The target was an MmcQ/YjbR family DNA-binding protein from Pikeienuella, or possibly one domain of it.

Target sequence: MTRGELDAICAALPGAHNVIQWGGASVWKVGGEKGKVFAIHSDWGGEGVVLKPTEMTREIWRDAPGVGLAPYLGRAGWIRIEAGAMAPDDLRALIEASHAINAAKLTKAKRREIGL

Starting minibinder sequence: MSRRERRERELAFIIASIADLRHLIRVLRRIIRSLEASGSSTPRIARFRRLLREAKAQLAGYQAALRAHLQ

A model of the two together, with the target as the first chain:
């Protein structure tokens, strides 16, 4: 899955907001600029996507090739998934799950505003 | 945050968690099938079978919570 394909997935999700931070990392938030981060797309040591997994997701993928602790964010439980390390449908589902779980943390008013 | 808002956030989280767990169960079943087909070790397959049991238990718990929320 290419960076362009990853960006298209994120951009299509309700209330998605993108900012460029940390030397060019593409940070995706749900709920606007002050919303919740759900994905970070970067080329830190190669192209990949960074997301904060649920505990179950972390356990399932713990030893998978191309999945590891994220640079700088690893102590906070974020993982990095290298481009090509995960089947596209699985990666899409993890991004969608991250978005949905983080969107559920928004206020009712904000969720209504973004159509959720 | 009001009681109504807290309940609605919980409902949204439950629904999202159900969708996530259903996908993770599909992934776990696929991993187990692949490991069995490749003749992988019994302890490794058993680890993923334990995770599958945990995922199913968590899903059942959220489904029960969803039913309680919708009454």
């Amino acid at each position: 899955m290419t960076r362009g394909e990853l960006d298209a997935i994120c951009a299509a999700l309700p209330g998605a907001h993108n900012v460029i931070q940390w030397g060019g990392a593409s940070v995706w938030k749900v709920g606007g600029e002050k919303g919740k981060v759900f994905a970070i797309h970067s080329d830190w040591g190669g192209e990949g996507v960074v997301l904060k997994p649920t505990e179950m997701t972390r356990e399932i993928w713990r030893d998978a090739p191309g999945v590891g602790l994220a640079p700088y964010l690893g102590r906070a439980g974020w993982i990095r998934i290298e481009a090509g390390a995960m089947a596209p449908d699985d990666l899409r589902a993890l991004i969608e799950a991250s978005h949905a779980i983080n969107a559920a943390k928004l206020t009712k008013a904000k969720r209504r505003e973004i159509g959720l | 945050m009001s009681r109504r808002e807290r309940r609605e956030r919980e409902l949204a989280f439950i629904i999202a968690s159900i969708a996530d767990l259903r996908h993770l169960i599909r992934v776990l079943r696929r991993i187990i099938r692949s490991l069995e087909a490749s003749g992988s070790s019994t302890p490794r397959i058993a680890r993923f079978r334990r995770l599958l049991r945990e995922a199913k238990a968590q899903l059942a718990g959220y489904q029960a919570a969803l039913r309680a929320h919708l009454q």

All structures and binding outcomes described here were predicted by computation, and none was measured in an assay.

The first mutant, A55L, was predicted to bind far more weakly than the starting design, which remained the reference for comparison. A55, on the binder's second helix, had rested against the target's M56, whereas the leucine mutant could not be placed on the target with confidence. The site probably lacked room for the larger side chain.

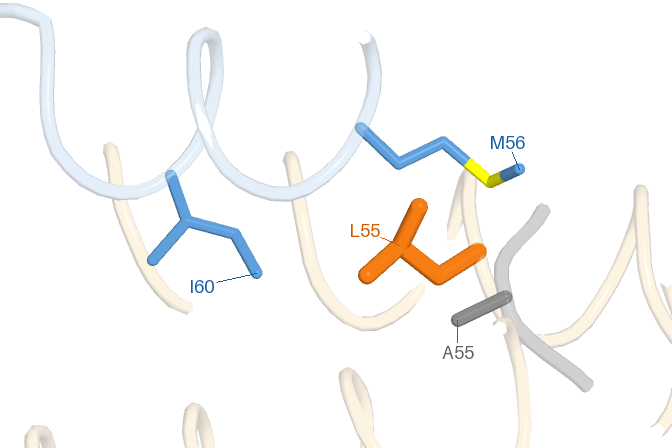
A55L is shown beside the target's M56 and I60, with the old side chain in gray, the new one in orange and target residues in blue. Throughout, dashed lines are the polar contacts of just the one model drawn; some don't hold up in repeat predictions, and the text doesn't count them.

When D20T was introduced into the first helix, predicted binding improved, and this mutant became the reference. Aspartate had lain against the target's A97 and I101. Threonine retained only the A97 contact, while the binder's L51 gained one with the target's M56. A small, neutral residue may have suited this nonpolar patch better than a carboxylate, which is costly to remove from water.

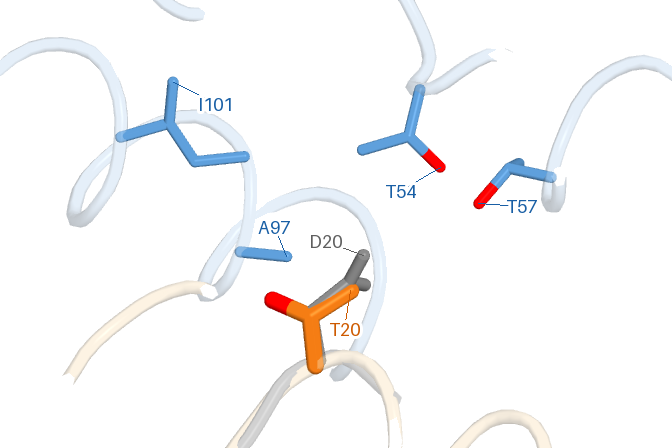
D20T is shown with the target's T54, T57, A97 and I101.

F13D was expected to weaken binding and was not kept. The phenylalanine, on the first helix, had only grazed the target's I101 and A104, and aspartate found no lasting partner. The binder shifted, and its R9 gained a hydrogen bond to the backbone of the target's L116, but its E8 lost a salt bridge to the target's K108. The new charge apparently brought nothing to offset that loss.

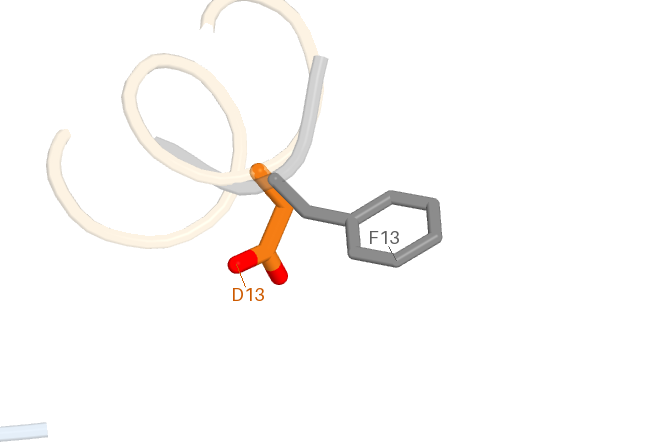
F13D is shown with the earlier binder overlaid on the new pose and no target residue near enough to draw.

Predicted binding after R9L+F48A+A55L was much weaker, and the reference stood. The binder's R9, F48 and A55 had touched the target's K105, I60 and M56, respectively, but the mutant had no reliable bound arrangement. Since A55L had been similarly damaging alone, the other two substitutions could not be judged.

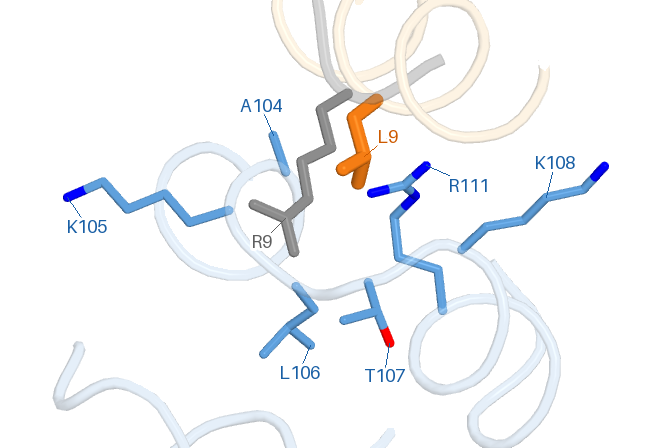
R9L is overlaid on the earlier pose, beside the target's A104 to K108 and R111.

The E5Q+V27F+L51F form gripped the target far less tightly in the prediction and was discarded. Glutamine gave up E5's contacts with the target's T107 and K108, including a backbone hydrogen bond. F27 met the target's I60 instead of W61, and F51 traded I60 for E55 while retaining M56 and E59. The binder sat differently, perhaps to accommodate two bulky rings, although no substitution was isolated.

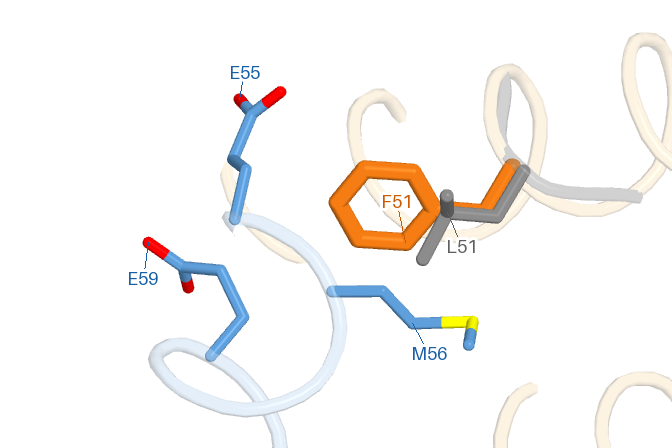
L51F is shown with the target's E55, M56 and E59, with the earlier binder overlaid on the new pose.

The binder was next altered by E8A+R9F+A16N, which greatly loosened its modelled grip and left the reference in place. Alanine removed the salt bridge to the target's K108, and asparagine lost A16's packing against the target's A100 and I101. F9 reached the target's R111 and L116, but the binder shifted, and its A12 and T20 also lost contact. These losses along the first helix probably outweighed the ring's new packing.

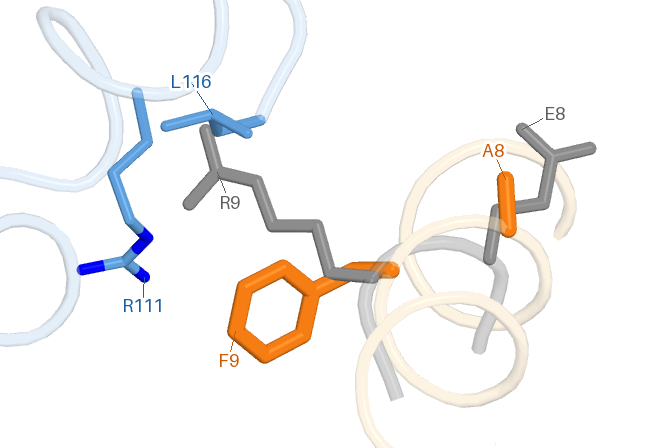
R9F and E8A are shown with the target's R111 and L116, with the earlier binder overlaid on the new pose.

For R9I+A12R+L24D, the prediction was a large improvement, and this mutant became the reference. Isoleucine packed against the target's R111, where R9 had brought two positive charges together. R12 left alanine's contact with the target's A104 and hydrogen-bonded to the backbone of G115 and L116. D24 kept leucine's contacts with the target's M56 and I60, lost W61, and formed a hydrogen bond to T57. As the binder shifted, a salt bridge from its E5 to the target's R112 replaced that from E8 to K108. Reduced repulsion and new hydrogen bonds plausibly contributed, but their shares could not be separated.

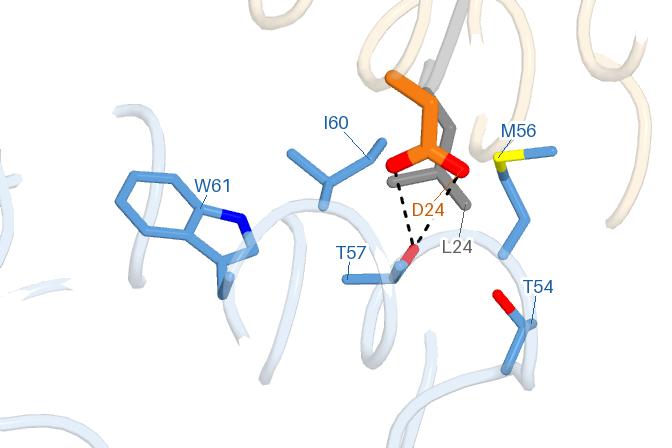
L24D is shown with the target's T54, M56, T57, I60 and W61.

With I31F, predicted binding held roughly steady, and the reference was retained. Isoleucine, on the first helix, had scarcely reached the target's I60, whereas phenylalanine lay against both I60 and W61. The added contact brought no evident benefit, for reasons the model did not reveal.

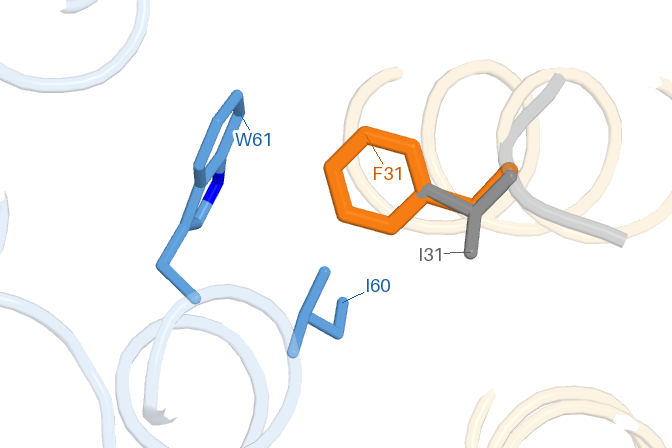
I31F is shown with the target's I60 and W61.

L28R was expected to weaken binding severely and was rejected. Leucine, on the first helix, had packed against the target's I60, and with arginine no dependable complex emerged. A long, charged side chain was presumably ill suited to this hydrophobic contact.

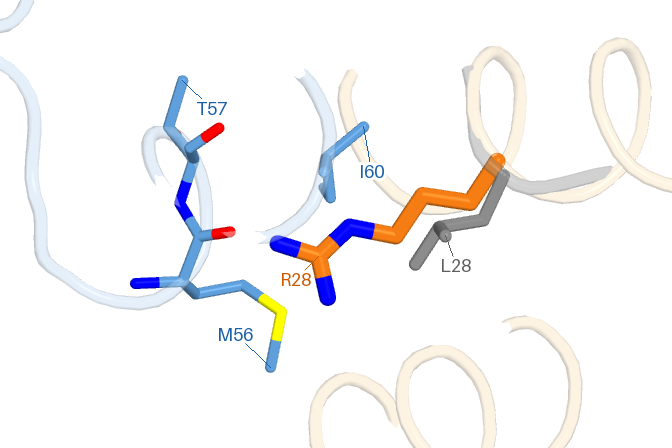
L28R is overlaid on the earlier pose, beside the target's M56, T57 and I60.

Computed binding after R22E+R26E+A37G was about the same, and the substitutions were not adopted. None of these first-helix positions touched the target consistently before or afterwards, which probably explained why two charge reversals were tolerated.

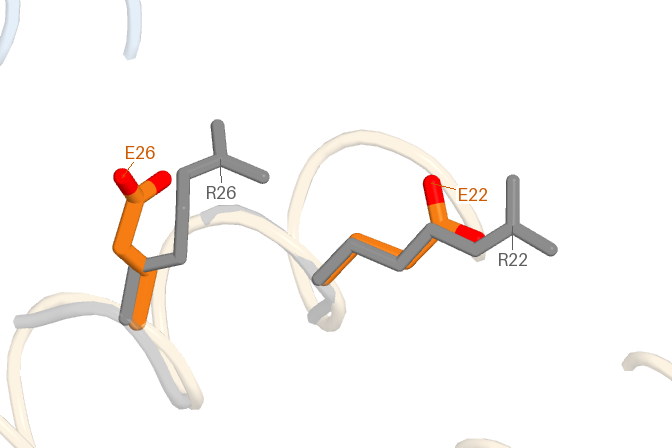
R22E and R26E are shown with no target residue near enough to draw.

The M1L form was predicted to hold the target about as tightly as the reference, which was kept. At the binder's N-terminus, leucine preserved methionine's contact with the target's K108 and added R112, while the binder's R12 lost its hydrogen bond to the target's L116. Either nonpolar residue seemed adequate here.

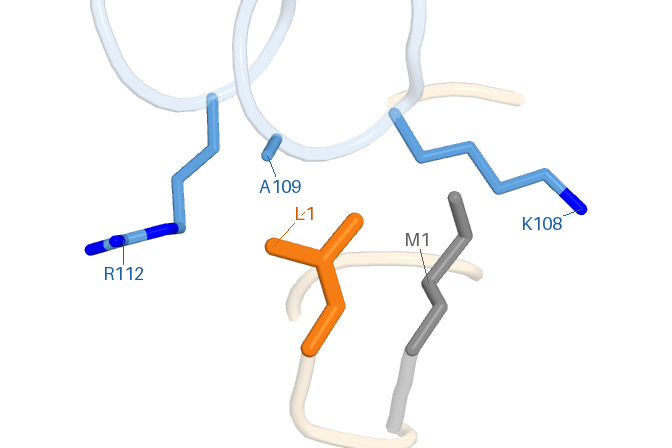
M1L is shown with the target's K108, A109 and R112.

R12N left the modelled grip essentially as it was and was not carried forward. Asparagine lay against the target's A104 and R111 instead of bonding to the backbone of G115 and L116. The binder's E8 and A16 regained contacts, while E5 lost its salt bridge and I9 its packing. Arginine's hydrogen bonds therefore appeared replaceable.

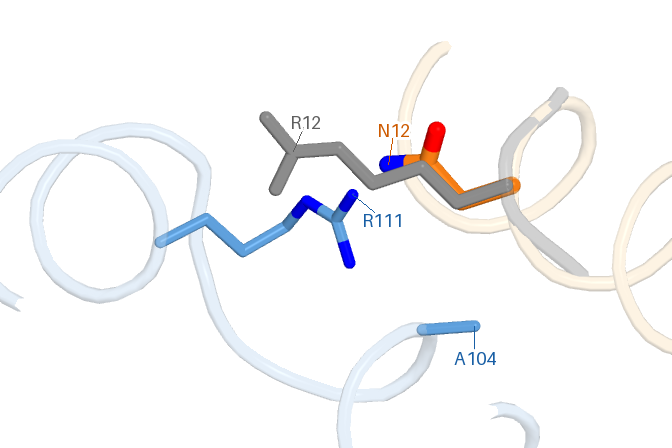
R12N is shown with the target's A104 and R111, with the earlier binder overlaid on the new pose.

For H23R, predicted binding was little changed, and the reference stood. Histidine, on the first helix, had hydrogen-bonded to the target's D90 and packed against A93, whereas arginine merely brushed A93, E96 and A97. Contacts also rearranged near the binder's N-terminus, where a salt bridge from E8 to the target's K108 replaced that from E5 to R112, so other interactions may have compensated.

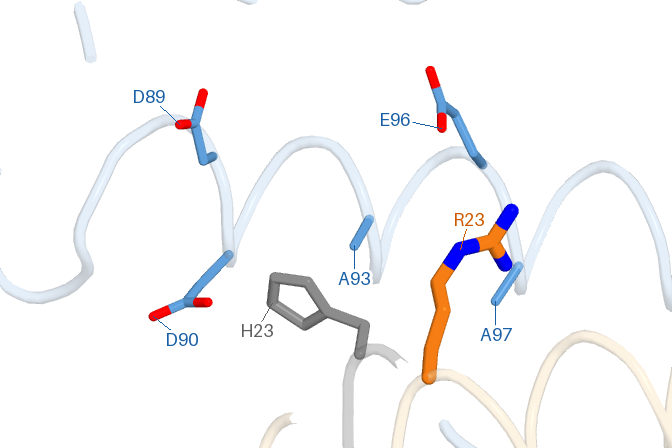
H23R is shown with the target's D89, D90, A93, E96 and A97.

When T20I+L51F+E54Q was introduced, predicted binding declined, and the mutant was set aside. I20 packed more fully than threonine against the target's T54 and A97. On the second helix, however, F51 lost the target's M56 and Q54 kept only a marginal contact with it. The binder's R47 also lost its hydrogen bond to the backbone of the target's E59, though it gained a salt bridge to D63. Poorer coverage of M56 was a plausible, unproven cause.

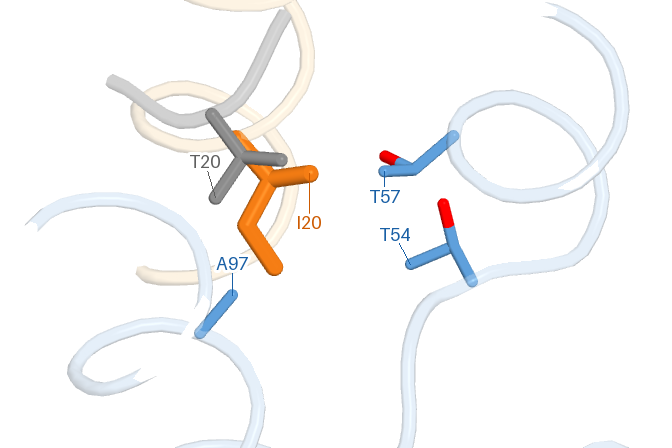
T20I is shown with the target's T54, T57 and A97.

E5S+R30F+L51F was expected to weaken binding greatly and was not retained. It removed the binder's salt bridges from E5 to the target's R112 and from R30 to D90, and enlarged the leucine that had lain against the target's M56 and E59. No convincing complex was obtained, and any of these changes could have contributed.

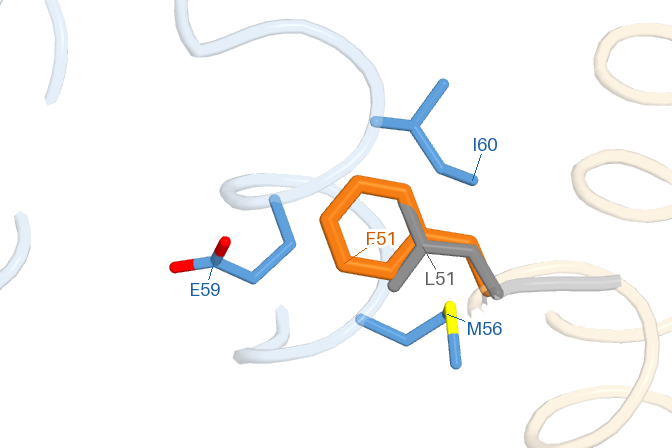
L51F is overlaid on the earlier pose, beside the target's M56, E59 and I60.

Predicted binding after F13D, now made in the reference carrying R9I+A12R+L24D, was stronger, and the substitution was kept. Phenylalanine had only skimmed the target's A104, whereas aspartate formed a salt bridge with R111. The binder's E5 and T20 also gained packing against the target's R112 and A97, respectively. F13D had been unfavorable earlier, when it had no partner, so the intervening shift of the binder had probably brought R111 within reach.

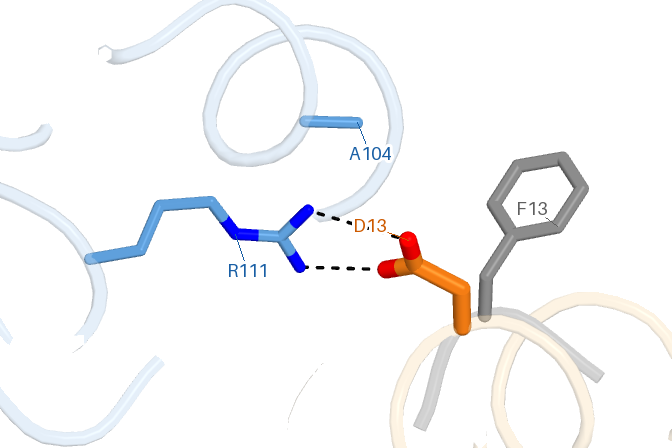
F13D is shown with the target's A104 and R111.

This mutant, carrying R9I+A12R+F13D+D20T+L24D, was the best overall. It was predicted to bind far better than the starting design, with a confidently modelled interface.

Final sequence: MSRRERREIELRDIIASIATLRHDIRVLRRIIRSLEASGSSTPRIARFRRLLREAKAQLAGYQAALRAHLQ

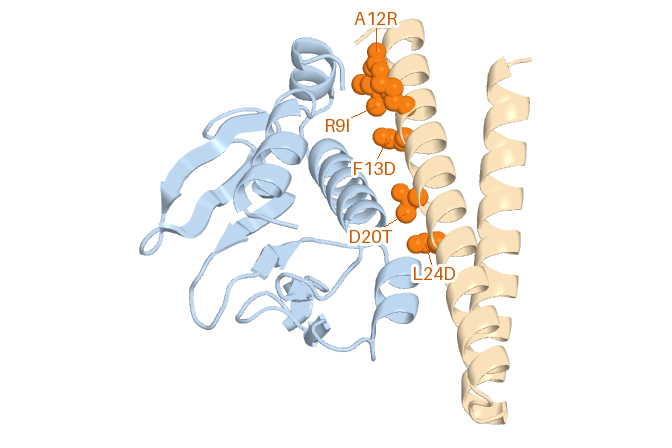
The final complex is shown with the target in pale blue, the binder in pale orange and the substituted side chains as orange spheres.

Taken together, the predictions favored close nonpolar packing around the target's M56, I60 and W61, supplied by the binder's V27, L28, F48, L51 and A55. They argued against charge at position 28 and bulk at 55. Phenylalanine at 51 always accompanied a decline, although it was never tried alone. A small, neutral residue at 20 suited the target's A97, and D24, bonded to the target's T57, belonged to the most beneficial combination.

Around this core, the favored design paired the binder's R30 and R47 with the target's D90 and E59, and met the target's R111 with a nonpolar I9 and an acidic D13. Binder positions 1, 12, 22, 23, 26, 31 and 37 tolerated the changes tried. The predictions thus favored preserving the snug hydrophobic core and adding charge only where the bound orientation offered it a partner.